Researcher: The target is an ArpU family phage transcriptional regulator from Lentilactobacillus hilgardii: MSTETINHQINQGATIKKAKQFLKEYDSWHLTTLRLRQASQIRVLSPVEEKQLAKASFECQVRQKTLDVMRETDDVSSLLADLLRWRYLCHWTVPKICQQLADKYQLGYLSERTYMRYQNHAILNFAILCPIDLLIQKN

The starting design is a 63-residue minibinder: SESAEEELEKIVDRVFEQFFKLRKALLSNPSSDPGAFRKAKKAFEQNFDKALDEVAEYYQKLQ

Predicted complex (target, then binder):
């Protein structure tokens, strides 16, 4: 079974939508870790708060580790991982990401239209690679 | 605390290692079906939930 086989059997649009939301949720989980870590410096966290911190930290790490694995796969996957990290974890604008990708990967120029194709491929590859099930089956 | 975060990182690394070994095996086998791959992800999600409970309990014991 190949990535192409998986792509033909899933609803790519729905999968992209679900995985994009999953990536956008990084901010909420990250803020939760910051809040609870700061609270833990001045008081003992309750068992509920300890579970909340562990959950939020895990959610942040799942997204980061998946991107790390993408980056380590090959040069194309590394470019796609940088795109997702800069867009969803760092909140860079599309024009800034296009310029940085072009500079880092020696592309000369990256149009926003090409960026959108790369973003969709990146999100699909992320959804396949991620241990959390983000894949939506075809009707 | 700091040691709880180190323990969480070890658990996450272990779970990712297990998942990537399974993914490599499934994707390299032409007869594998995507349903088996998605079932493996669901099993990992259930194991992640259990691991999170263990991490929270471990962190409480360090207090």

Where does it sit?

Modeller: Its two helices cover the target's helical face around Phe58 and Lys65, the stretch from Ala127 to Gln137, and the N-terminus. Every structure here, and every gain, loss or tie, is computed rather than measured. Edited residues are always the binder's, and the partners they touch are the target's.

Researcher: Take valine 12 to tyrosine and leucine 52 to tyrosine. Val12 touches Phe58, Gln61 and Lys65; Leu52 touches Ala54 and Lys55. True or false: this mutant binds less tightly than the start, our incumbent.

Modeller: True, as predicted. It cannot be placed reliably, so contacts offer no explanation.

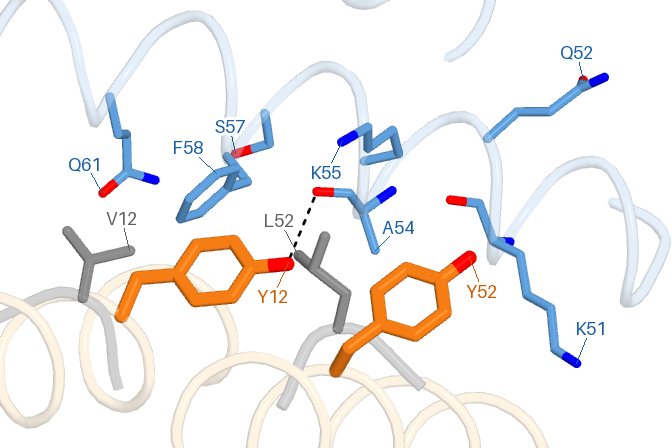
Tyrosines at 12 and 52 near target Ala54, Lys55 and Phe58, with old side chains gray, new ones orange and target residues blue. Here and below, any dashes link polar atoms that lie close in one sampled model; the text counts only contacts that most of the models share.

Researcher: Aspartate 53 to proline, valine 55 to arginine. Asp53 salt-bridges Lys51; Val55 grazes Ala54. True or false: this outperforms the incumbent.

Modeller: False, it is predicted to underperform. Its placement is uncertain, though proline may disrupt the second helix.

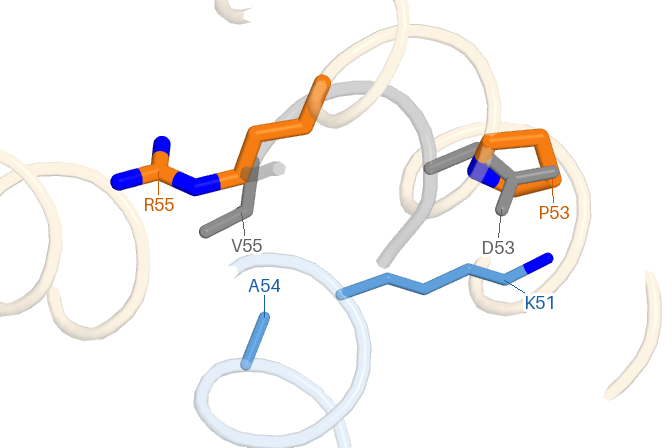
Proline 53 and arginine 55 edits near target Lys51 and Ala54.

Researcher: Alanine 4 to valine, valine 12 to phenylalanine, phenylalanine 19 to tryptophan. Ala4 has no steady partner, Val12 meets Phe58, Gln61 and Lys65, and Phe19 meets Cys130 and Pro131. Stronger or weaker?

Modeller: Weaker in the prediction, with no dependable structure to show why.

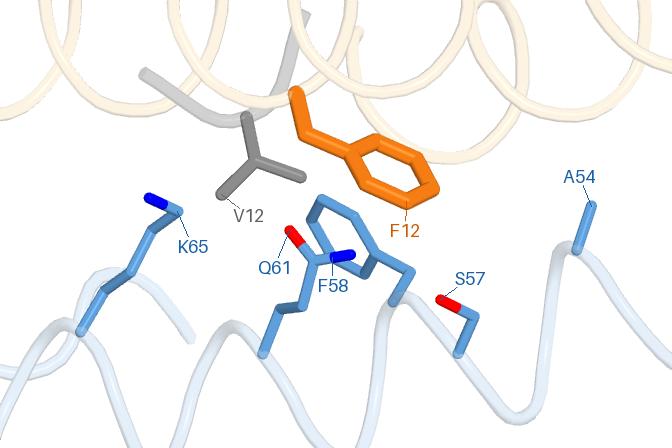
Valine 12 to phenylalanine near target Phe58, Gln61 and Lys65.

Researcher: Suppose the incumbent acquires phenylalanine 19 to tryptophan, leucine 27 to methionine and proline 34 to leucine. Phe19 touches Cys130 and Pro131, the others Met1, and Pro34 also Gln9. Which way would binding move?

Modeller: Sharply upward, the model says; this becomes the incumbent. Trp19 keeps its partners and hydrogen-bonds to Leu129's backbone, which phenylalanine's ring cannot do. Met27 bonds backbone to backbone with Met1 and adds Ser2 and Ile6; Leu34 meets Gln9, Ile10 and Gln137. Any of these may contribute.

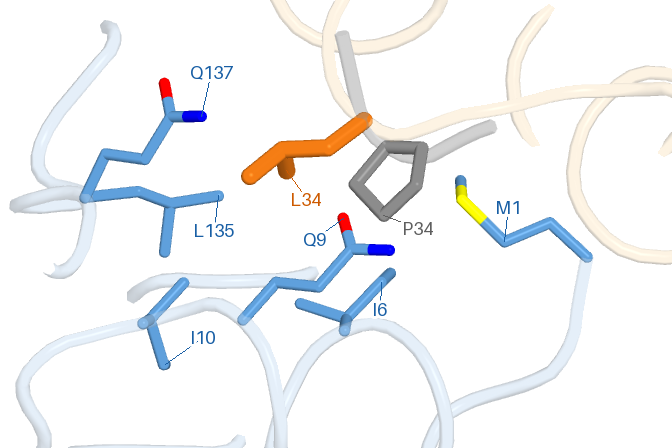
Proline 34 to leucine near target Gln9, Ile10 and Gln137.

Researcher: Valine 12 to tyrosine, lysine 41 to tryptophan. Val12 lies against Phe58; Lys41 hydrogen-bonds to the backbones of Ala127, Ile128 and Cys130. Gain or loss?

Modeller: A large predicted loss. Tyr12 bonds to Ala54's backbone and Trp41 to Pro131's, but lysine's bonds vanish. An indole probably cannot replace an ammonium group among clustered carbonyls.

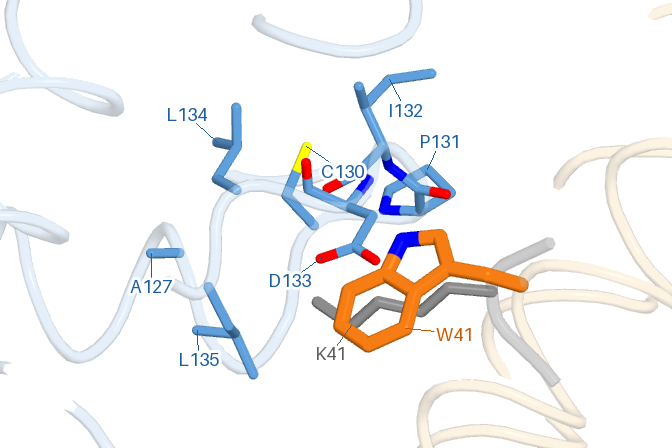
Lysine 41 to tryptophan near target Ala127, Cys130 and Pro131.

Researcher: Glutamate 5 to aspartate, valine 12 to histidine, phenylalanine 16 to methionine. Glu5 salt-bridges Arg37, Val12 touches Phe58, Gln61 and Lys65, and Phe16 touches Val62, Lys65 and Pro131. Does the modelled complex tighten or loosen?

Modeller: It loosens. Asp5 loses Arg37, His12 hydrogen-bonds to Gln61 but leaves Lys65, and Met16 keeps the same partners. This patch may prefer nonpolar bulk.

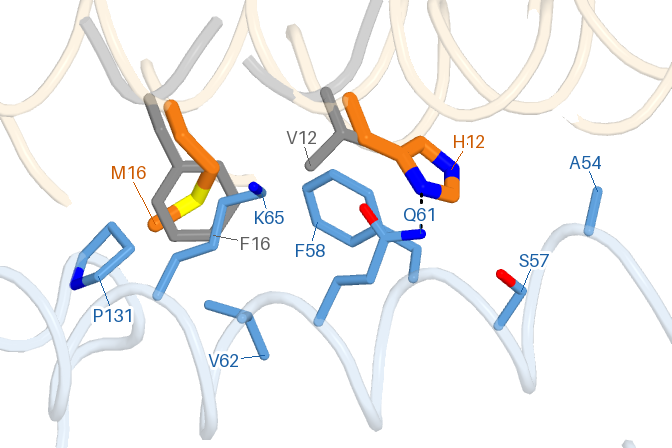
Histidine 12 and methionine 16 edits near target Gln61, Val62 and Lys65.

Researcher: Glutamate 5 to serine, phenylalanine 44 to histidine, glutamate 45 to proline. Glu5 pairs with Arg37, Phe44 touches Phe58, Pro131 and Ile132, and Glu45 bonds to Asp133's backbone. True or false: this binds less tightly.

Modeller: True, far less in the model. Ser5 only brushes Arg37, His44 retains just Pro131, and Pro45 loses the bond. Lost hydrophobic cover and helix strain are plausible causes.

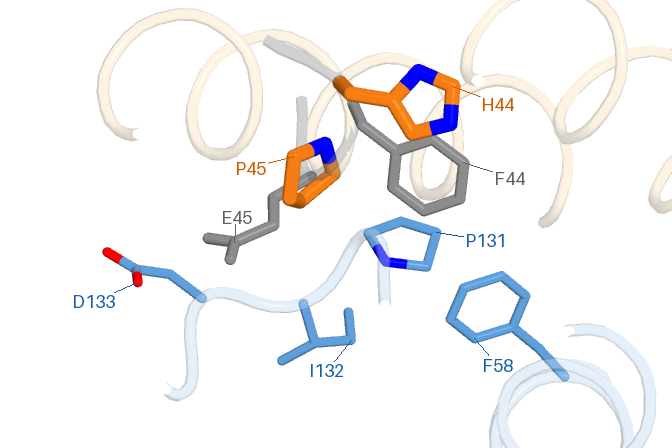
Histidine 44 and proline 45 edits near target Pro131, Ile132 and Asp133.

Researcher: Leucine 8 to tyrosine, methionine 27 to valine. Leu8 skims Ala54 and Ser57; Met27 rests on Met1, Ser2 and Ile6. True or false: this mutant outperforms the incumbent.

Modeller: False, it is expected to underperform. Tyr8 bonds to the Ala54 and Phe58 backbones, but Val27 keeps only its backbone bond to Met1, perhaps being too short to pack there.

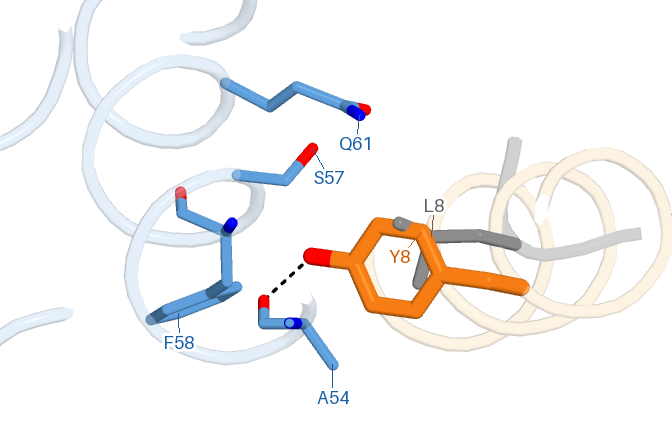
Leucine 8 to tyrosine near target Ala54, Ser57 and Phe58.

Researcher: Glutamate 5 to glutamine, arginine 23 to phenylalanine. Glu5 salt-bridges Arg37; Arg23 touches Leu129. Stronger or weaker?

Modeller: Stronger by prediction, making it the incumbent. Gln5 trades the bridge for Leu53, and Phe23 covers Ile128 and Leu129. A ring likely suits those greasy residues better than a charge, though neither edit is isolated.

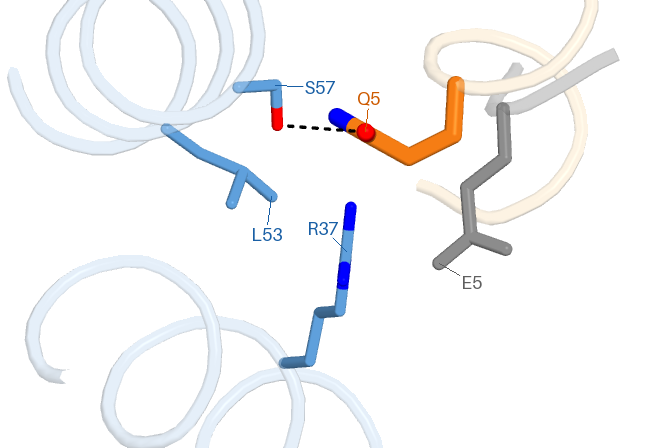
Glutamate 5 to glutamine near target Arg37 and Leu53.

Researcher: Suppose we add asparagine 29 to glutamine, arginine 38 to tyrosine and glutamate 45 to phenylalanine. Asn29 bonds to Met1's backbone and Glu45 to Asp133's; Arg38 salt-bridges Asp133 and hydrogen-bonds to Leu135 and Gln137. Where would binding move?

Modeller: Steeply downward, in the prediction. Gln29 keeps its bond, but both rings offer only packing. This target loop apparently needs polar partners.

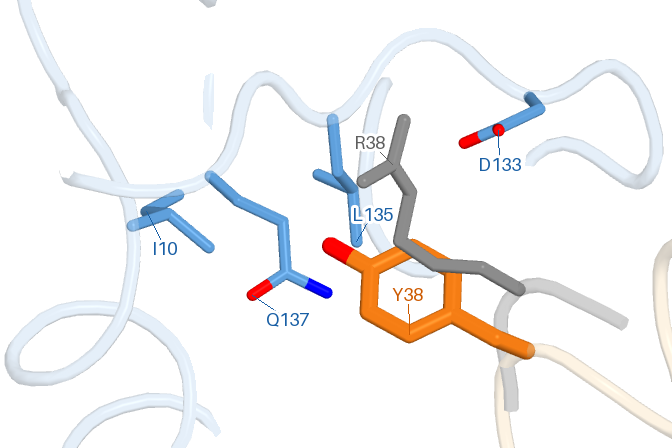
Arginine 38 to tyrosine near target Asp133, Leu135 and Gln137.

Researcher: Lysine 41 to isoleucine, phenylalanine 48 to tyrosine, aspartate 53 to asparagine. Lys41 bonds to Ala127, Ile128 and Cys130, Phe48 touches Phe58, and Asp53 pairs with Lys51. Gain or loss?

Modeller: A heavy computed loss. Tyr48 keeps Phe58 and Asn53 hydrogen-bonds to Lys51, but Ile41 cannot make lysine's backbone bonds. Both mutants lacking Lys41 fare badly, suggesting those bonds matter.

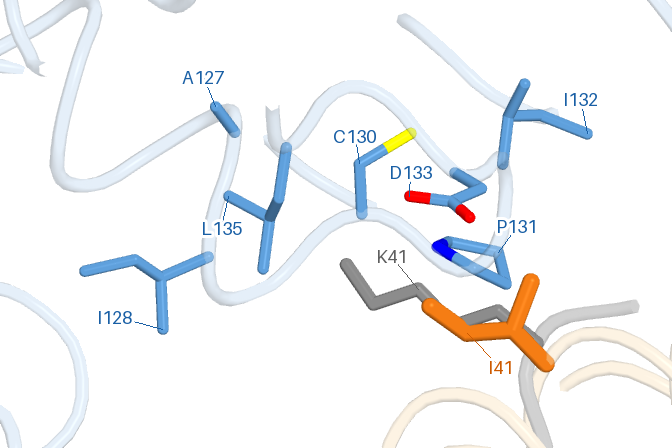
Lysine 41 to isoleucine near target Ala127, Ile128 and Cys130.

Researcher: Valine 12 to tyrosine, phenylalanine 16 to asparagine. Val12 now touches Gln61 and Lys65; Phe16 touches Phe58, Val62, Lys65 and Pro131. Tighter or looser?

Modeller: The modelled complex loosens greatly. Tyr12 reaches Phe58 and Ala54's backbone, while small, polar Asn16 merely grazes Gln61 and Lys65, probably leaving a hydrophobic gap.

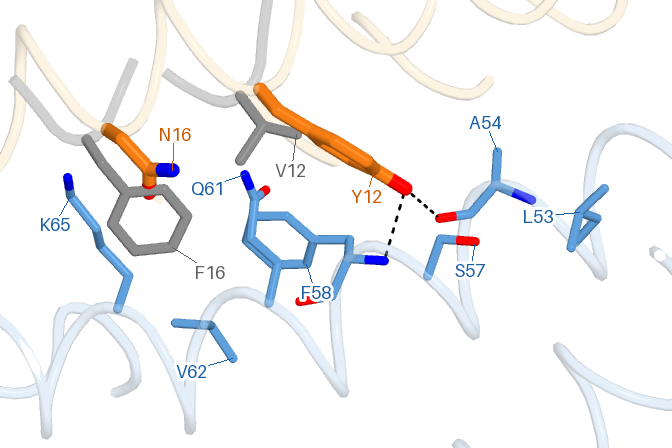
Tyrosine 12 and asparagine 16 edits near target Phe58, Val62 and Lys65.

Researcher: Valine 12 to phenylalanine, phenylalanine 20 to methionine. Val12 contacts Gln61 and Lys65; Phe20 contacts Val69 and Leu129. True or false: this binds less tightly.

Modeller: False; predicted binding tightens, giving a new incumbent. Phe12 adds Phe58 and Val62, while Met20 keeps the same partners. The ring may fill this patch better, but it also appeared in an earlier losing mutant, so context seems to matter.

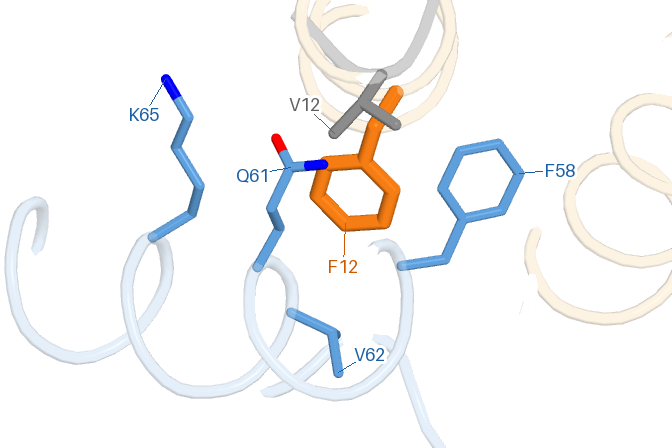
Valine 12 to phenylalanine near target Phe58, Gln61, Val62 and Lys65.

Researcher: Phenylalanine 16 to leucine, tryptophan 19 to glutamine. Phe16 touches Lys65, Val69 and Pro131; Trp19 spans Leu129 to Pro131. True or false: this outperforms the incumbent.

Modeller: False, it falls far behind in the model. Leu16 shifts toward Phe58 and Val62, and Gln19 scarcely reaches Pro131. Losing both rings likely releases that loop.

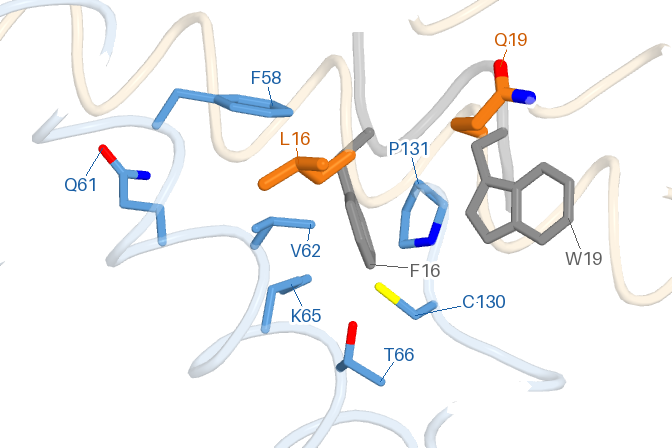
Leucine 16 and glutamine 19 edits near target Val62, Cys130 and Pro131.

Researcher: Glutamine 5 to glutamate, aspartate 33 to threonine, alanine 56 to leucine. Gln5 touches Arg37, Asp33 brushes Met1, and Ala56 meets Lys51. Stronger or weaker?

Modeller: Neither; predicted about on par, so the incumbent stays. Glu5 salt-bridges Arg37, Thr33 still brushes Met1, and Leu56 adds Glu50. Binder Leu8 and Ile11 lose Phe58, possibly offsetting the gains.

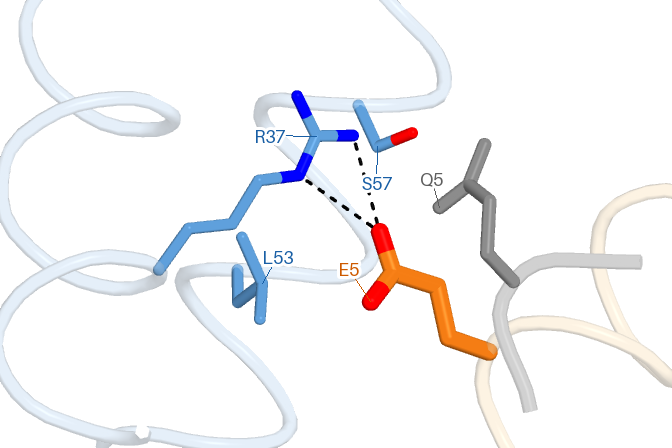
Glutamine 5 to glutamate near target Arg37, with the old binder laid onto the new pose.

Researcher: Imagine glutamine 5 to glutamate, tyrosine 59 to lysine and glutamine 60 to arginine. The old residues touch Arg37, Glu50 and Pro47, respectively. Which way would binding move?

Modeller: Probably nowhere; the prediction stays flat. The partners persist and Glu5 adds a salt bridge, perhaps worth little in competition with water.

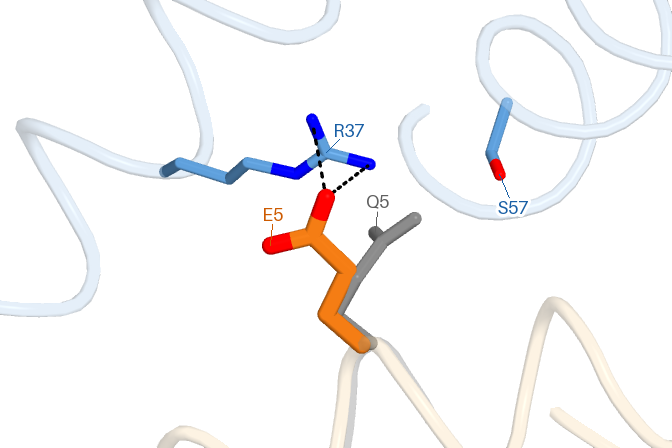
Glutamine 5 to glutamate near target Arg37 and Ser57.

Researcher: Phenylalanine 12 to tryptophan, alanine 56 to proline. Phe12 touches Phe58, Gln61, Val62 and Lys65; Ala56 touches Lys51. Gain or loss?

Modeller: A predicted loss. Trp12 gives up Val62 and Lys65, and Pro56 moves to Pro47. Tryptophan may be oversized, or proline may distort the helix.

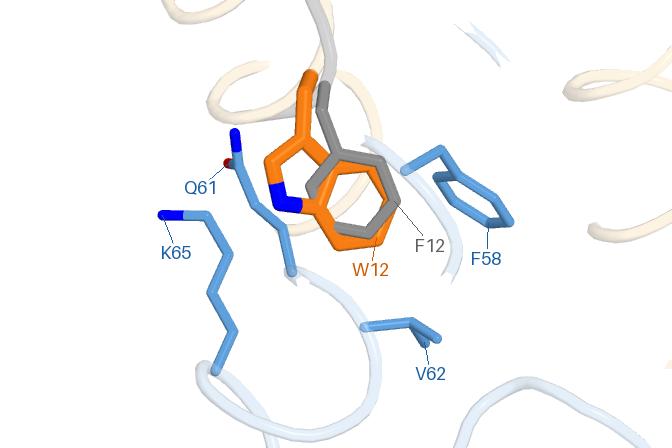
Phenylalanine 12 to tryptophan near target Phe58, Val62 and Lys65.

Researcher: Glutamate 45 to arginine, phenylalanine 48 to tryptophan, leucine 52 to phenylalanine. Glu45 bonds to Asp133's backbone; the others both touch Lys55 and Phe58. Tighter or looser?

Modeller: Neither; modelled binding is about unchanged. Arg45 sits near the like-charged Lys55, Trp48 keeps Phe58, and Phe52 meets Lys51 and Ala54. These contacts don't explain the tie.

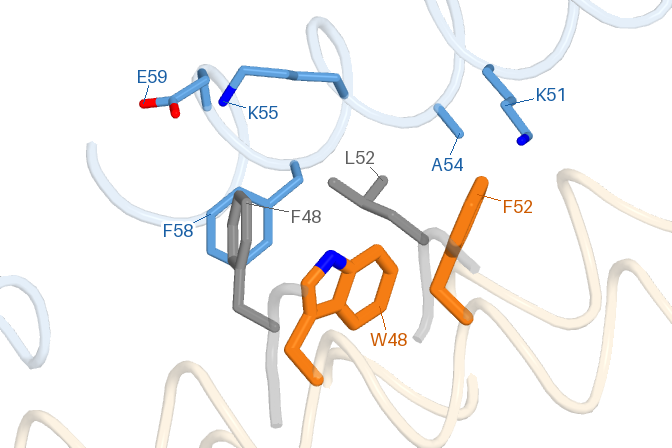
Tryptophan 48 and phenylalanine 52 edits near target Lys51, Ala54 and Phe58.

Researcher: Isoleucine 11 to valine, glutamate 45 to leucine, tyrosine 59 to arginine. The old residues contact Phe58, Asp133's backbone and Glu50, respectively. True or false: this binds less tightly.

Modeller: False; computed binding is roughly equal. Val11 keeps Phe58, Leu45 only skims Ile132, and Arg59 salt-bridges Glu50. Glu45's bond seems dispensable.

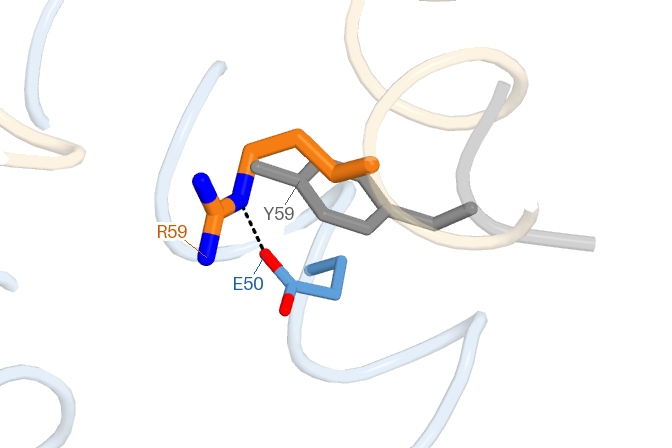
Tyrosine 59 to arginine near target Glu50.

Researcher: Which design is best overall?

Modeller: The incumbent carrying Gln5, Phe12, Trp19, Met20, Phe23, Met27 and Leu34. Its interface is confidently modelled, and it is predicted to bind far better than the start: SESAQEELEKIFDRVFEQWMKLFKALMSNPSSDLGAFRKAKKAFEQNFDKALDEVAEYYQKLQ

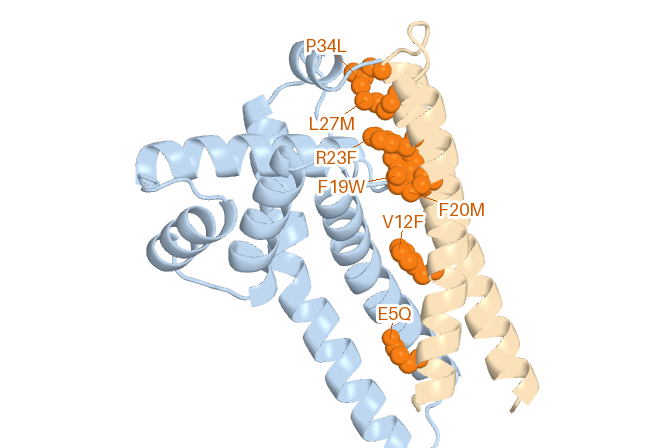
The final complex, target pale blue and binder pale orange, with side chains that differ from the start as orange spheres.

Researcher: What does this target want from a binder?

Modeller: The edits came in groups, so individual roles are inferred. The predictions favor hydrophobic cover: binder Phe12, Phe16 and Phe44 across the target surface joining Phe58, Val62 and Pro131, with binder Trp19 and Phe23 along target Ile128 to Pro131. Binder Met27 and Leu34 appear to suit the target's N-terminal stretch.

They also favor positively charged hydrogen-bond donors: binder Lys41 for the backbone carbonyls of target Ala127, Ile128 and Cys130, and binder Arg38 for target Asp133. Added salt bridges at binder positions 5 and 59 bring no evident gain, and position 45 tolerates some variety. The predictions argue against replacing Lys41 or Arg38 with rings or greasy side chains, putting polar residues in place of the central aromatics, using tyrosine at 12, and introducing proline within the second helix.